Target, a DUF4325 domain-containing protein from Butyrivibrio (possibly a single domain of it): MSTIDIDGIFAPGEVVYNNFHISSTKTMEEQWDNLHEDLIQVEYEGGLILDIGWYPECDPTGRFIINLIKDYNWENPLKRIEAKNIGEMYRAINAIIVEFIQKKNY

Starting binder, a 70-residue minibinder: NKEEKEKLAEELKPEYQEVSEIRRTFKYAFEEAIKQGKLSEEEAEKAEEILRILSEEKERLLSIIRELKQ

Folding the sequences together gives this model.
Amino acid sequence: MSTIDIDGIFAPGEVVYNNFHISSTKTMEEQWDNLHEDLIQVEYEGGLILDIGWYPECDPTGRFIINLIKDYNWENPLKRIEAKNIGEMYRAINAIIVEFIQKKNY
Amino acid sequence: NKEEKEKLAEELKPEYQEVSEIRRTFKYAFEEAIKQGKLSEEEAEKAEEILRILSEEKERLLSIIRELKQ
């Protein structure tokens, strides 16, 4: 059973997929083959997509990239944050939601 | 032997990463084209099929790398 409350963390977004299987109790080298580019994607109103992935894929020396994009403009995200661990990743997600979803209505 | 398998696995990782990048680049281009109304229904269906094929090849490469590292 997943320990992550998807609806609580990403509200009011719609989770498109969640393939996140990265444990905070293992090194990235131990779980290298879970370090995917396609970890979590959430859709919000106003053409907003929150995208979380690990880059380079399956490379333990990489990092999480958290992108907020609008209208499929992947080349120029509204916000891009790099996170080296799961704690930083969650803080980045929360910061984006507060600033762009809660503060800015569409 | 195990040493040779591990060396091959490390040599294949960059190839896997290239396939992953090609797939992602392709996906983003098609998503943008769909949003702009540039694709017919038939073209969109072919694009989804291409993405499915790339995803399958990506997963097959990862499976091979996993087996070599076992």

The site is mostly loops, where the target displays acidic side chains (Asp33, Glu37, Asp38, Glu57) and aromatic ones (Trp32, Tyr72, Trp74), with Tyr55 contributed by a strand. The binder's first helix runs from target Glu57 and Cys58, past Glu37 and Asp38, to Tyr72 and Trp74. Its second helix lies against target Trp32 and Asp33 and also reaches Glu57. Nothing here has been measured: every structure and every effect on binding is a model's prediction.

## Round 1: positions 17, 28 and 69

Mutating glutamine 17 to glycine, tyrosine 28 to glutamate and lysine 69 to arginine gives a variant that ranks lower than the start. Originally, Gln17 hydrogen-bonds to the backbone of target Glu57, Tyr28 rests on target Trp74 and Lys69 on target Trp32. The variant cannot be placed reliably, but a helix-weakening glycine and the loss of an aromatic ring are both plausible costs.

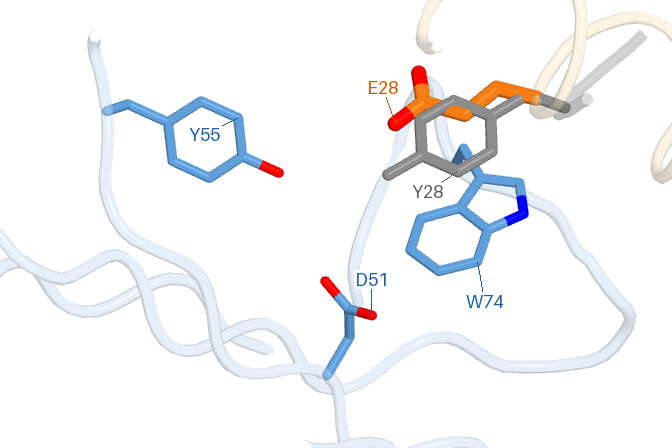
Tyrosine 28 to glutamate near target Asp51, Tyr55 and Trp74, with the old side chain gray, the new one orange and target residues blue. The close-ups each come from a single predicted structure, whose polar contacts are dashed; only those that persist from model to model count as bonds in the text.

## Round 2: position 20

With serine 20 changed to asparagine, the ranking is about the same. The serine hydrogen-bonds to target Glu57, while the longer amide bonds to target Glu37 and still leans on Glu57. This looks like an even trade of partners, and the starting sequence remains the working design.

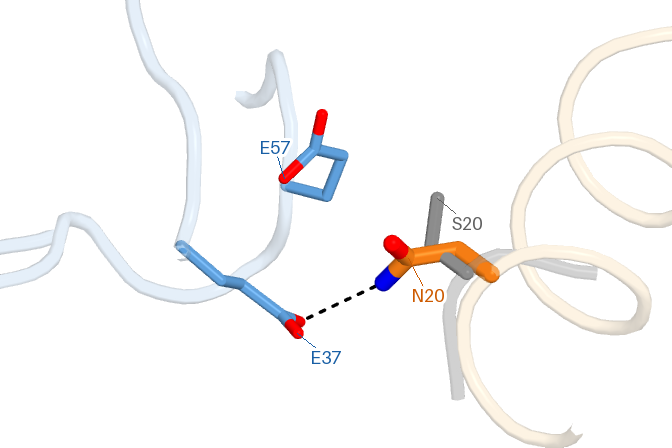
Serine 20 to asparagine, with target Glu37 and Glu57.

## Round 3: positions 23, 24 and 28

Arginine 23 to phenylalanine, arginine 24 to lysine and tyrosine 28 to arginine leave predicted affinity essentially unchanged. Position 23 gives up its salt bridge to target Asp38. Lys24 also loses Asp38, though it keeps the salt bridge to target Glu37 and the hydrogen bond to Tyr55. Arg28 stays against target Trp74 and adds a salt bridge to Asp51, perhaps offsetting those losses. None is kept.

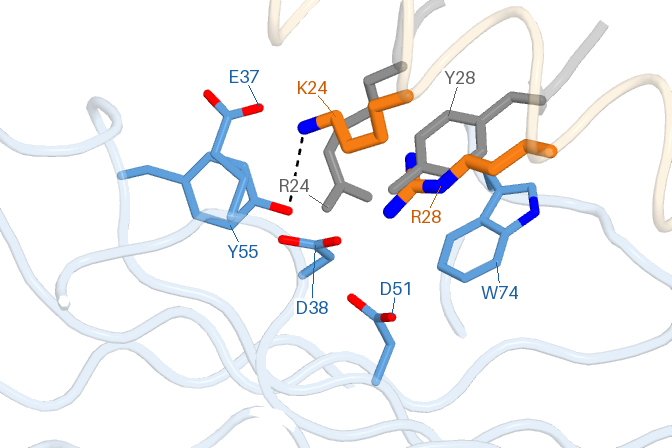
Arginine 24 to lysine and tyrosine 28 to arginine, with target Glu37, Asp38, Asp51, Tyr55 and Trp74.

## Round 4: positions 16, 23, 31 and 66

This round changes tyrosine 16 to aspartate, arginine 23 to asparagine, glutamate 31 to alanine and arginine 66 to alanine, and the variant is expected to be a much weaker binder. Its position on the target is uncertain. In the working design, Tyr16 covers target Glu57 and Cys58, Glu31 hydrogen-bonds to target Trp74, and the arginines pair with target Asp38 and Asp33. Stripping these groups while adding an acid to face an acidic surface probably costs more than any one mutation explains.

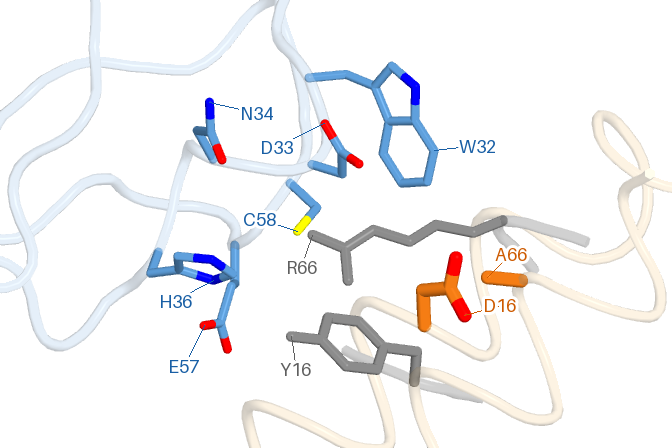
Arginine 66 to alanine and tyrosine 16 to aspartate, laid onto the earlier pose, with target Trp32, Asp33, Glu57 and Cys58.

## Round 5: position 58

On mutating lysine 58 to phenylalanine, predicted affinity decreases sharply. Lys58 reaches from the second helix to form a salt bridge with target Glu57, and without it no convincing binding mode emerges. Since this mutation stands alone, the position clearly matters to the prediction. A rigid, neutral ring cannot replace the charge, and its bulk may also fit poorly.

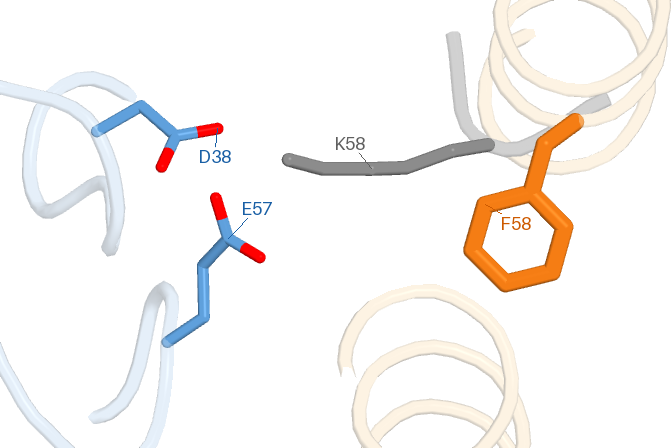
Lysine 58 to phenylalanine, laid onto the earlier pose, with target Asp38 and Glu57.

## Round 6: positions 16, 17 and 31

Tyrosine 16 to asparagine, glutamine 17 to glutamate and glutamate 31 to aspartate are together computed to be strongly unfavorable. The new contacts cannot be trusted, so we can only reason from the old ones. Position 16 again loses the ring that covers target Glu57 and Cys58, Glu17 brings negative charge toward that same glutamate, and Asp31 may be too short to reach target Trp74.

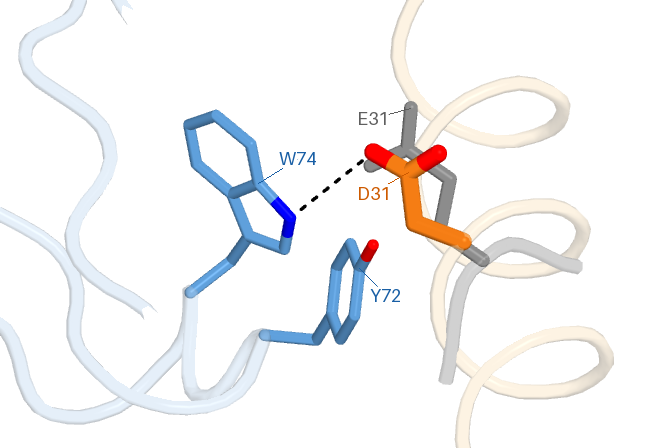
Glutamate 31 to aspartate, with target Tyr72 and Trp74.

## Round 7: positions 21, 24 and 32

Changing glutamate 21 to leucine, arginine 24 to glutamate and glutamate 32 to leucine hardly moves the ranking. Glu24 still contacts target Glu37 and Tyr55, but the salt bridges give way to like charges near target Glu37, Asp38 and Asp51. Leu21 only grazes target Glu37, as its predecessor does. Leu32, however, settles against target Tyr72, which the glutamate merely brushes, and may compensate for the repulsion. The working design stays as it is.

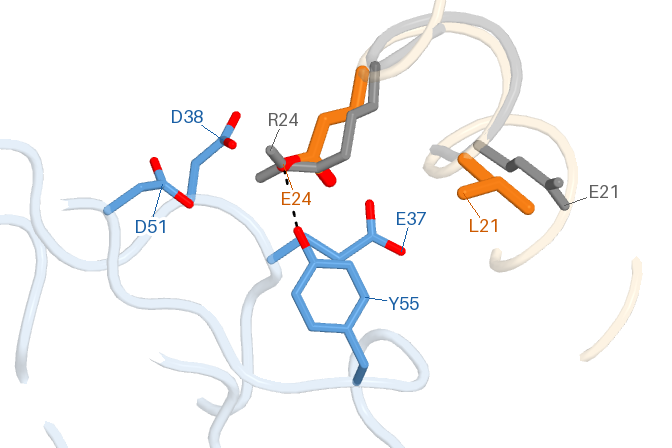
Arginine 24 to glutamate and glutamate 21 to leucine, with target Glu37, Asp38, Asp51 and Tyr55.

## Round 8: positions 28 and 69

With tyrosine 28 mutated to tryptophan and lysine 69 to arginine, the modelled interaction gets stronger. The partners are unchanged, target Trp74 for position 28 and Trp32 for position 69, and binder Lys13 gains a salt bridge to target Asp59. An indole and a guanidinium each offer a broader flat face to a tryptophan, so either could be responsible. Both enter the working design.

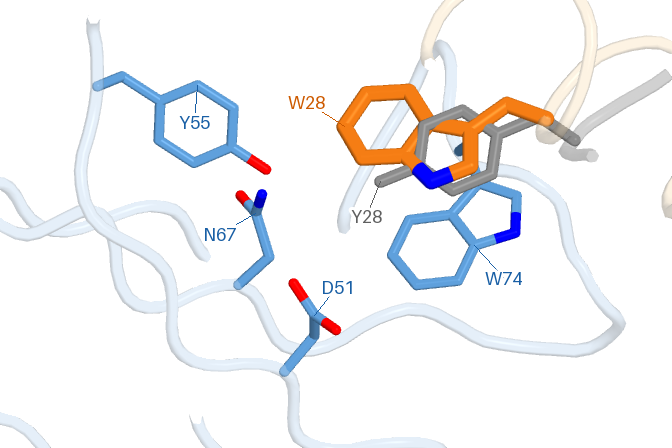
Tyrosine 28 to tryptophan, with target Asp51, Tyr55, Asn67 and Trp74.

## Round 9: positions 17 and 62

The variant carrying glutamine 17 to tyrosine and leucine 62 to arginine ranks far lower. In the working design, Gln17 now touches target Pro56 and hydrogen-bonds to Asp59, while Leu62 makes nonpolar contact with target Trp32. The variant has no dependable placement. A bulky ring may crowd the loop, or arginine may be hard to accommodate in the leucine's place.

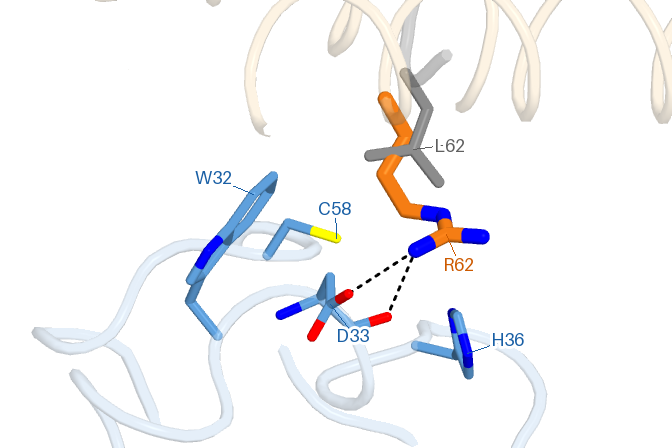
Leucine 62 to arginine, with target Trp32, Asp33, His36 and Cys58.

## Round 10: position 16

When tyrosine 16 is mutated to phenylalanine, predicted affinity increases. The ring stays against target Glu57 and Cys58, and only the hydroxyl is gone. That group makes no evident hydrogen bond to the target, so removing it may spare a desolvation cost. Binder Lys58 also closes against target Glu57, and binder Lys35 meets target Asp71. Phe16 is carried forward.

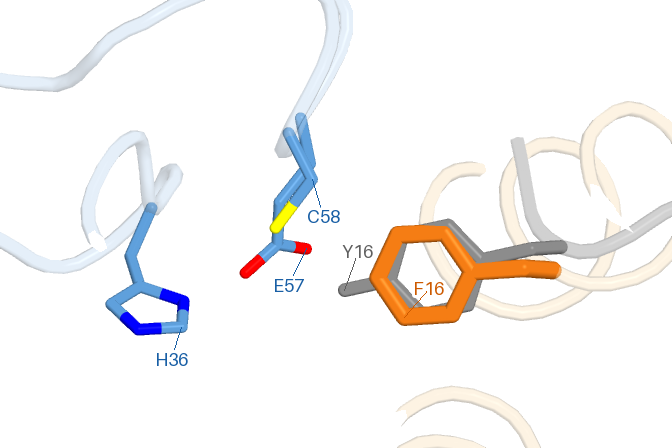
Tyrosine 16 to phenylalanine, with target His36, Glu57 and Cys58.

## Round 11: positions 17 and 24

Glutamine 17 to valine, paired with arginine 24 to glutamate, makes the modelled interaction much weaker. Val17 touches target Pro56 but cannot make the glutamine's hydrogen bond to Asp59. Glu24 exchanges a salt bridge with target Glu37 for repulsion from Glu37, Asp38 and Asp51. Round 7 tolerates the same charge reversal, so the difference may lie in losing Gln17 or in lacking that round's leucines.

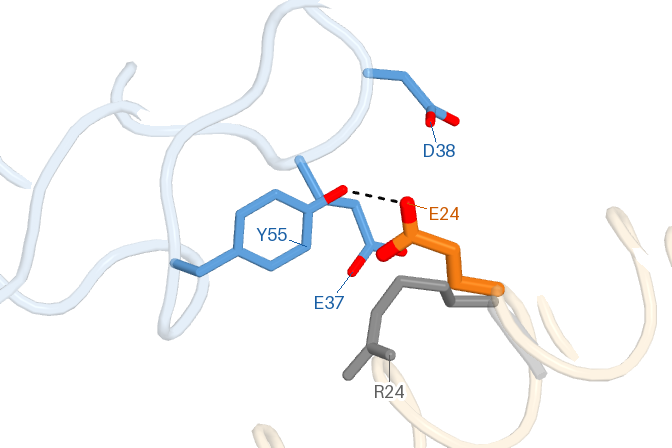
Arginine 24 to glutamate, with target Glu37, Asp38 and Tyr55.

## Round 12: positions 20, 24, 31 and 32

Serine 20 to asparagine, arginine 24 to phenylalanine, glutamate 31 to lysine and glutamate 32 to methionine yield what is expected to be a far weaker binder. How it docks is unclear. Asn20 is neutral by itself in round 2, so suspicion falls more on the others. Phe24 cannot pair with target Glu37, and Lys31 cannot accept the hydrogen bond from target Trp74.

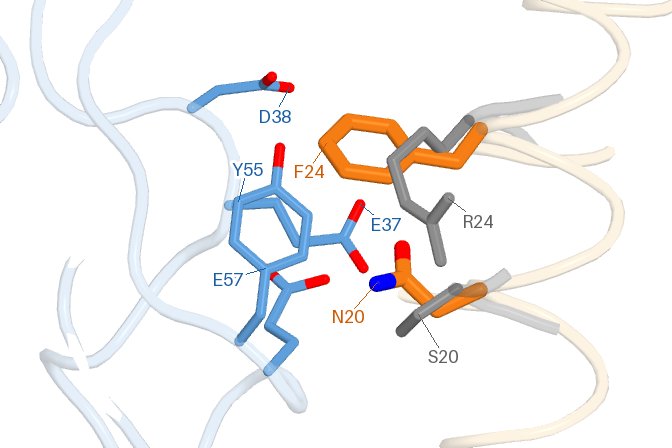
Arginine 24 to phenylalanine and serine 20 to asparagine, laid onto the earlier pose, with target Glu37, Asp38, Tyr55 and Glu57.

## Round 13: positions 23, 24, 32 and 58

The combination of arginine 23 to tyrosine, arginine 24 to lysine, glutamate 32 to histidine and lysine 58 to arginine is computed to be unfavorable. Tyr23 loses target Asp38, and Lys24 holds only the backbone of target Glu37, giving up the salt bridge and the contact with Tyr55. His32 gains target Tyr72 and Asn73, and Arg58 bridges both target Asp38 and Glu57, but these gains apparently fall short of the losses.

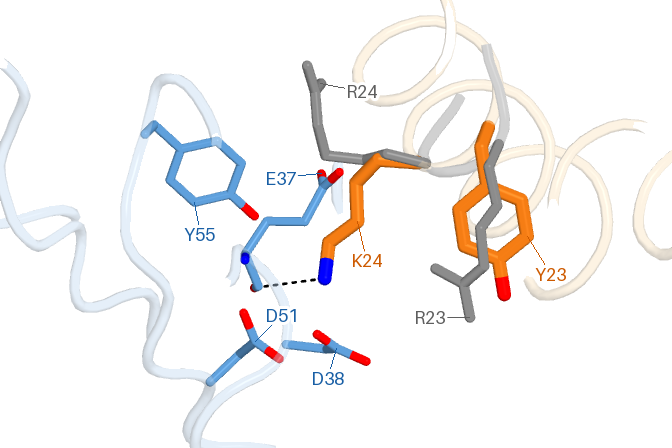
Arginine 24 to lysine and arginine 23 to tyrosine, with target Glu37, Asp38, Asp51 and Tyr55.

## Round 14: positions 13, 30, 31 and 53

Mutating lysine 13 to leucine, phenylalanine 30 to valine, glutamate 31 to glutamine and isoleucine 53 to glutamate produces a design that ranks higher. Gln31 preserves the contact with target Tyr72 and the hydrogen bond to Trp74 while shedding a negative charge, which may suit this acidic target. Leu13 loses the salt bridge to target Asp59 and just skims Cys58, while binder Gln17 returns to the backbone of target Glu57. Positions 30 and 53 make no lasting target contact. The contacts do not single out a cause, and all four mutations join the working design.

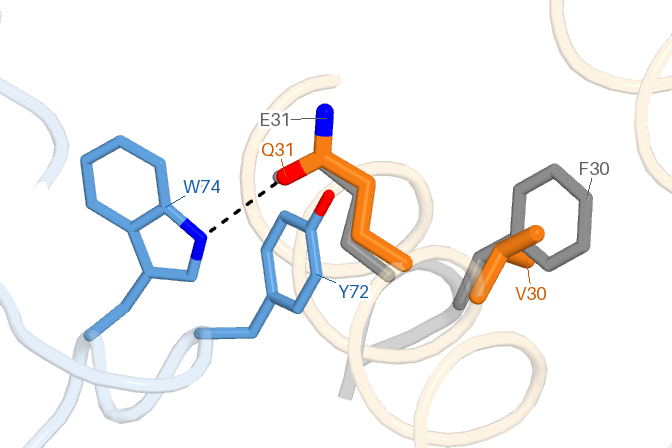
Glutamate 31 to glutamine and phenylalanine 30 to valine, with target Tyr72 and Trp74.

## Round 15: position 18

Glutamate 18 to lysine is computed to be roughly neutral. Neither side chain engages the target steadily, which suggests that added positive charge does little without a partner in reach. The mutation is not retained.

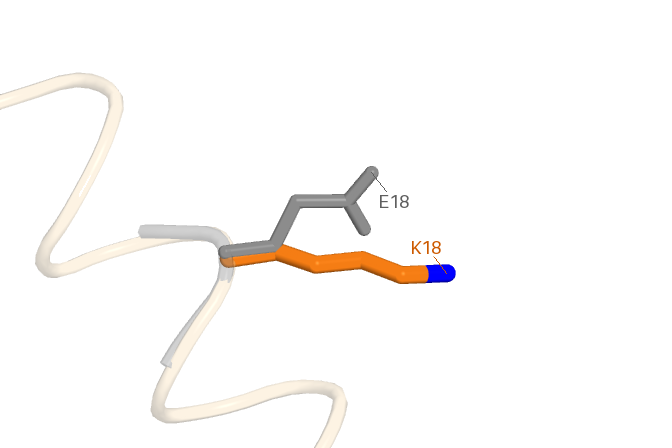
Glutamate 18 to lysine, with no target residue close enough to draw.

## Round 16: positions 44 and 52

After alanine 44 to isoleucine and arginine 52 to glutamate, predicted affinity holds about level. Both positions lie on the second helix and stay clear of the target before and after, which fits the result. Neither mutation is carried forward.

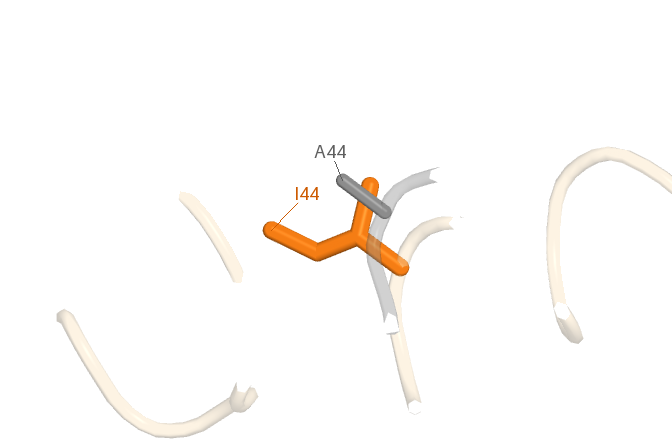
Alanine 44 to isoleucine, with no target residue close enough to draw.

## Round 17: positions 32, 35 and 55

With glutamate 32 to leucine, lysine 35 to alanine and serine 55 to aspartate, the design is expected to be a stronger binder. Leu32 again turns a glancing contact with target Tyr72 into proper packing, and Ala35 still touches that ring despite its small size. Asp55, like the serine, has no regular target partner. A less polar seat for the tyrosine is the likeliest explanation, though no mutation is isolated. All three are kept.

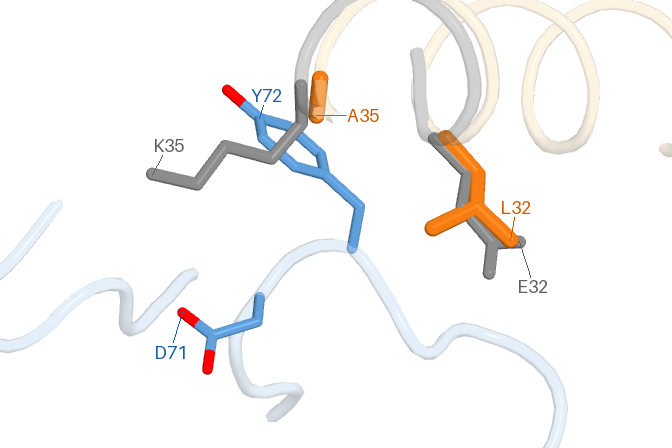
Lysine 35 to alanine and glutamate 32 to leucine, with target Asp71 and Tyr72.

## The final design

The best design overall combines the mutations of rounds 8, 10, 14 and 17. It ranks far higher than the start, and its interface is predicted with confidence.

Final binder: NKEEKEKLAEELLPEFQEVSEIRRTFKWAVQLAIAQGKLSEEEAEKAEEILRELDEEKERLLSIIRELRQ

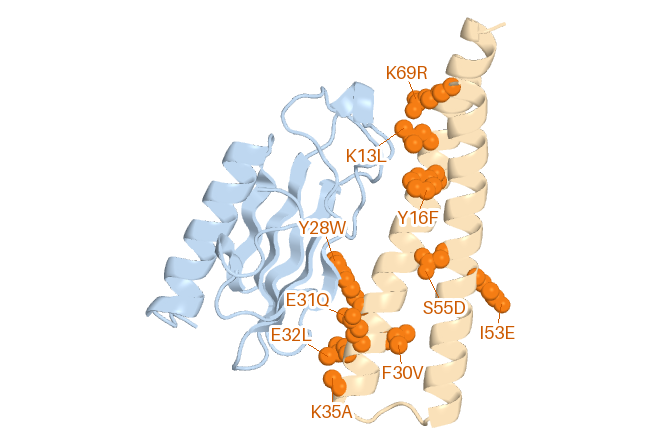
The final complex, with the target pale blue, the binder pale orange and side chains that differ from the start as orange spheres.

## What this target wants

The predictions favor basic side chains facing the target's acids. Binder Lys58 pairs with Glu57, Arg24 with Glu37, Arg23 and Lys27 with Asp38, and Arg66 with Asp33. The evidence is clearest at position 58, whereas changes at 23 and 24 are sometimes tolerated alongside new contacts elsewhere.

Around these charges, they favor close packing. Binder position 16 suits phenylalanine against target Glu57 and Cys58, the only gain traced to a single mutation. Binder Trp28 and Gln31 meet target Trp74, the latter by a hydrogen bond, while Leu32 and Ala35 give target Tyr72 a nonpolar surface. Binder Leu62, Ile65, Arg66 and Arg69 gather around target Trp32. Near target Glu57, neutral hydrogen-bonding residues fit, with glutamine at binder position 17 and serine or asparagine at 20.

The predictions argue against phenylalanine at 58. More tentatively, because the mutations come in groups, they disfavor small polar residues at 16, any of the tested replacements for Gln17, arginine at 62, and alanine, aspartate or lysine at 31. Acids pointed at the target's acidic patch are best avoided too, unless something else pays for the repulsion.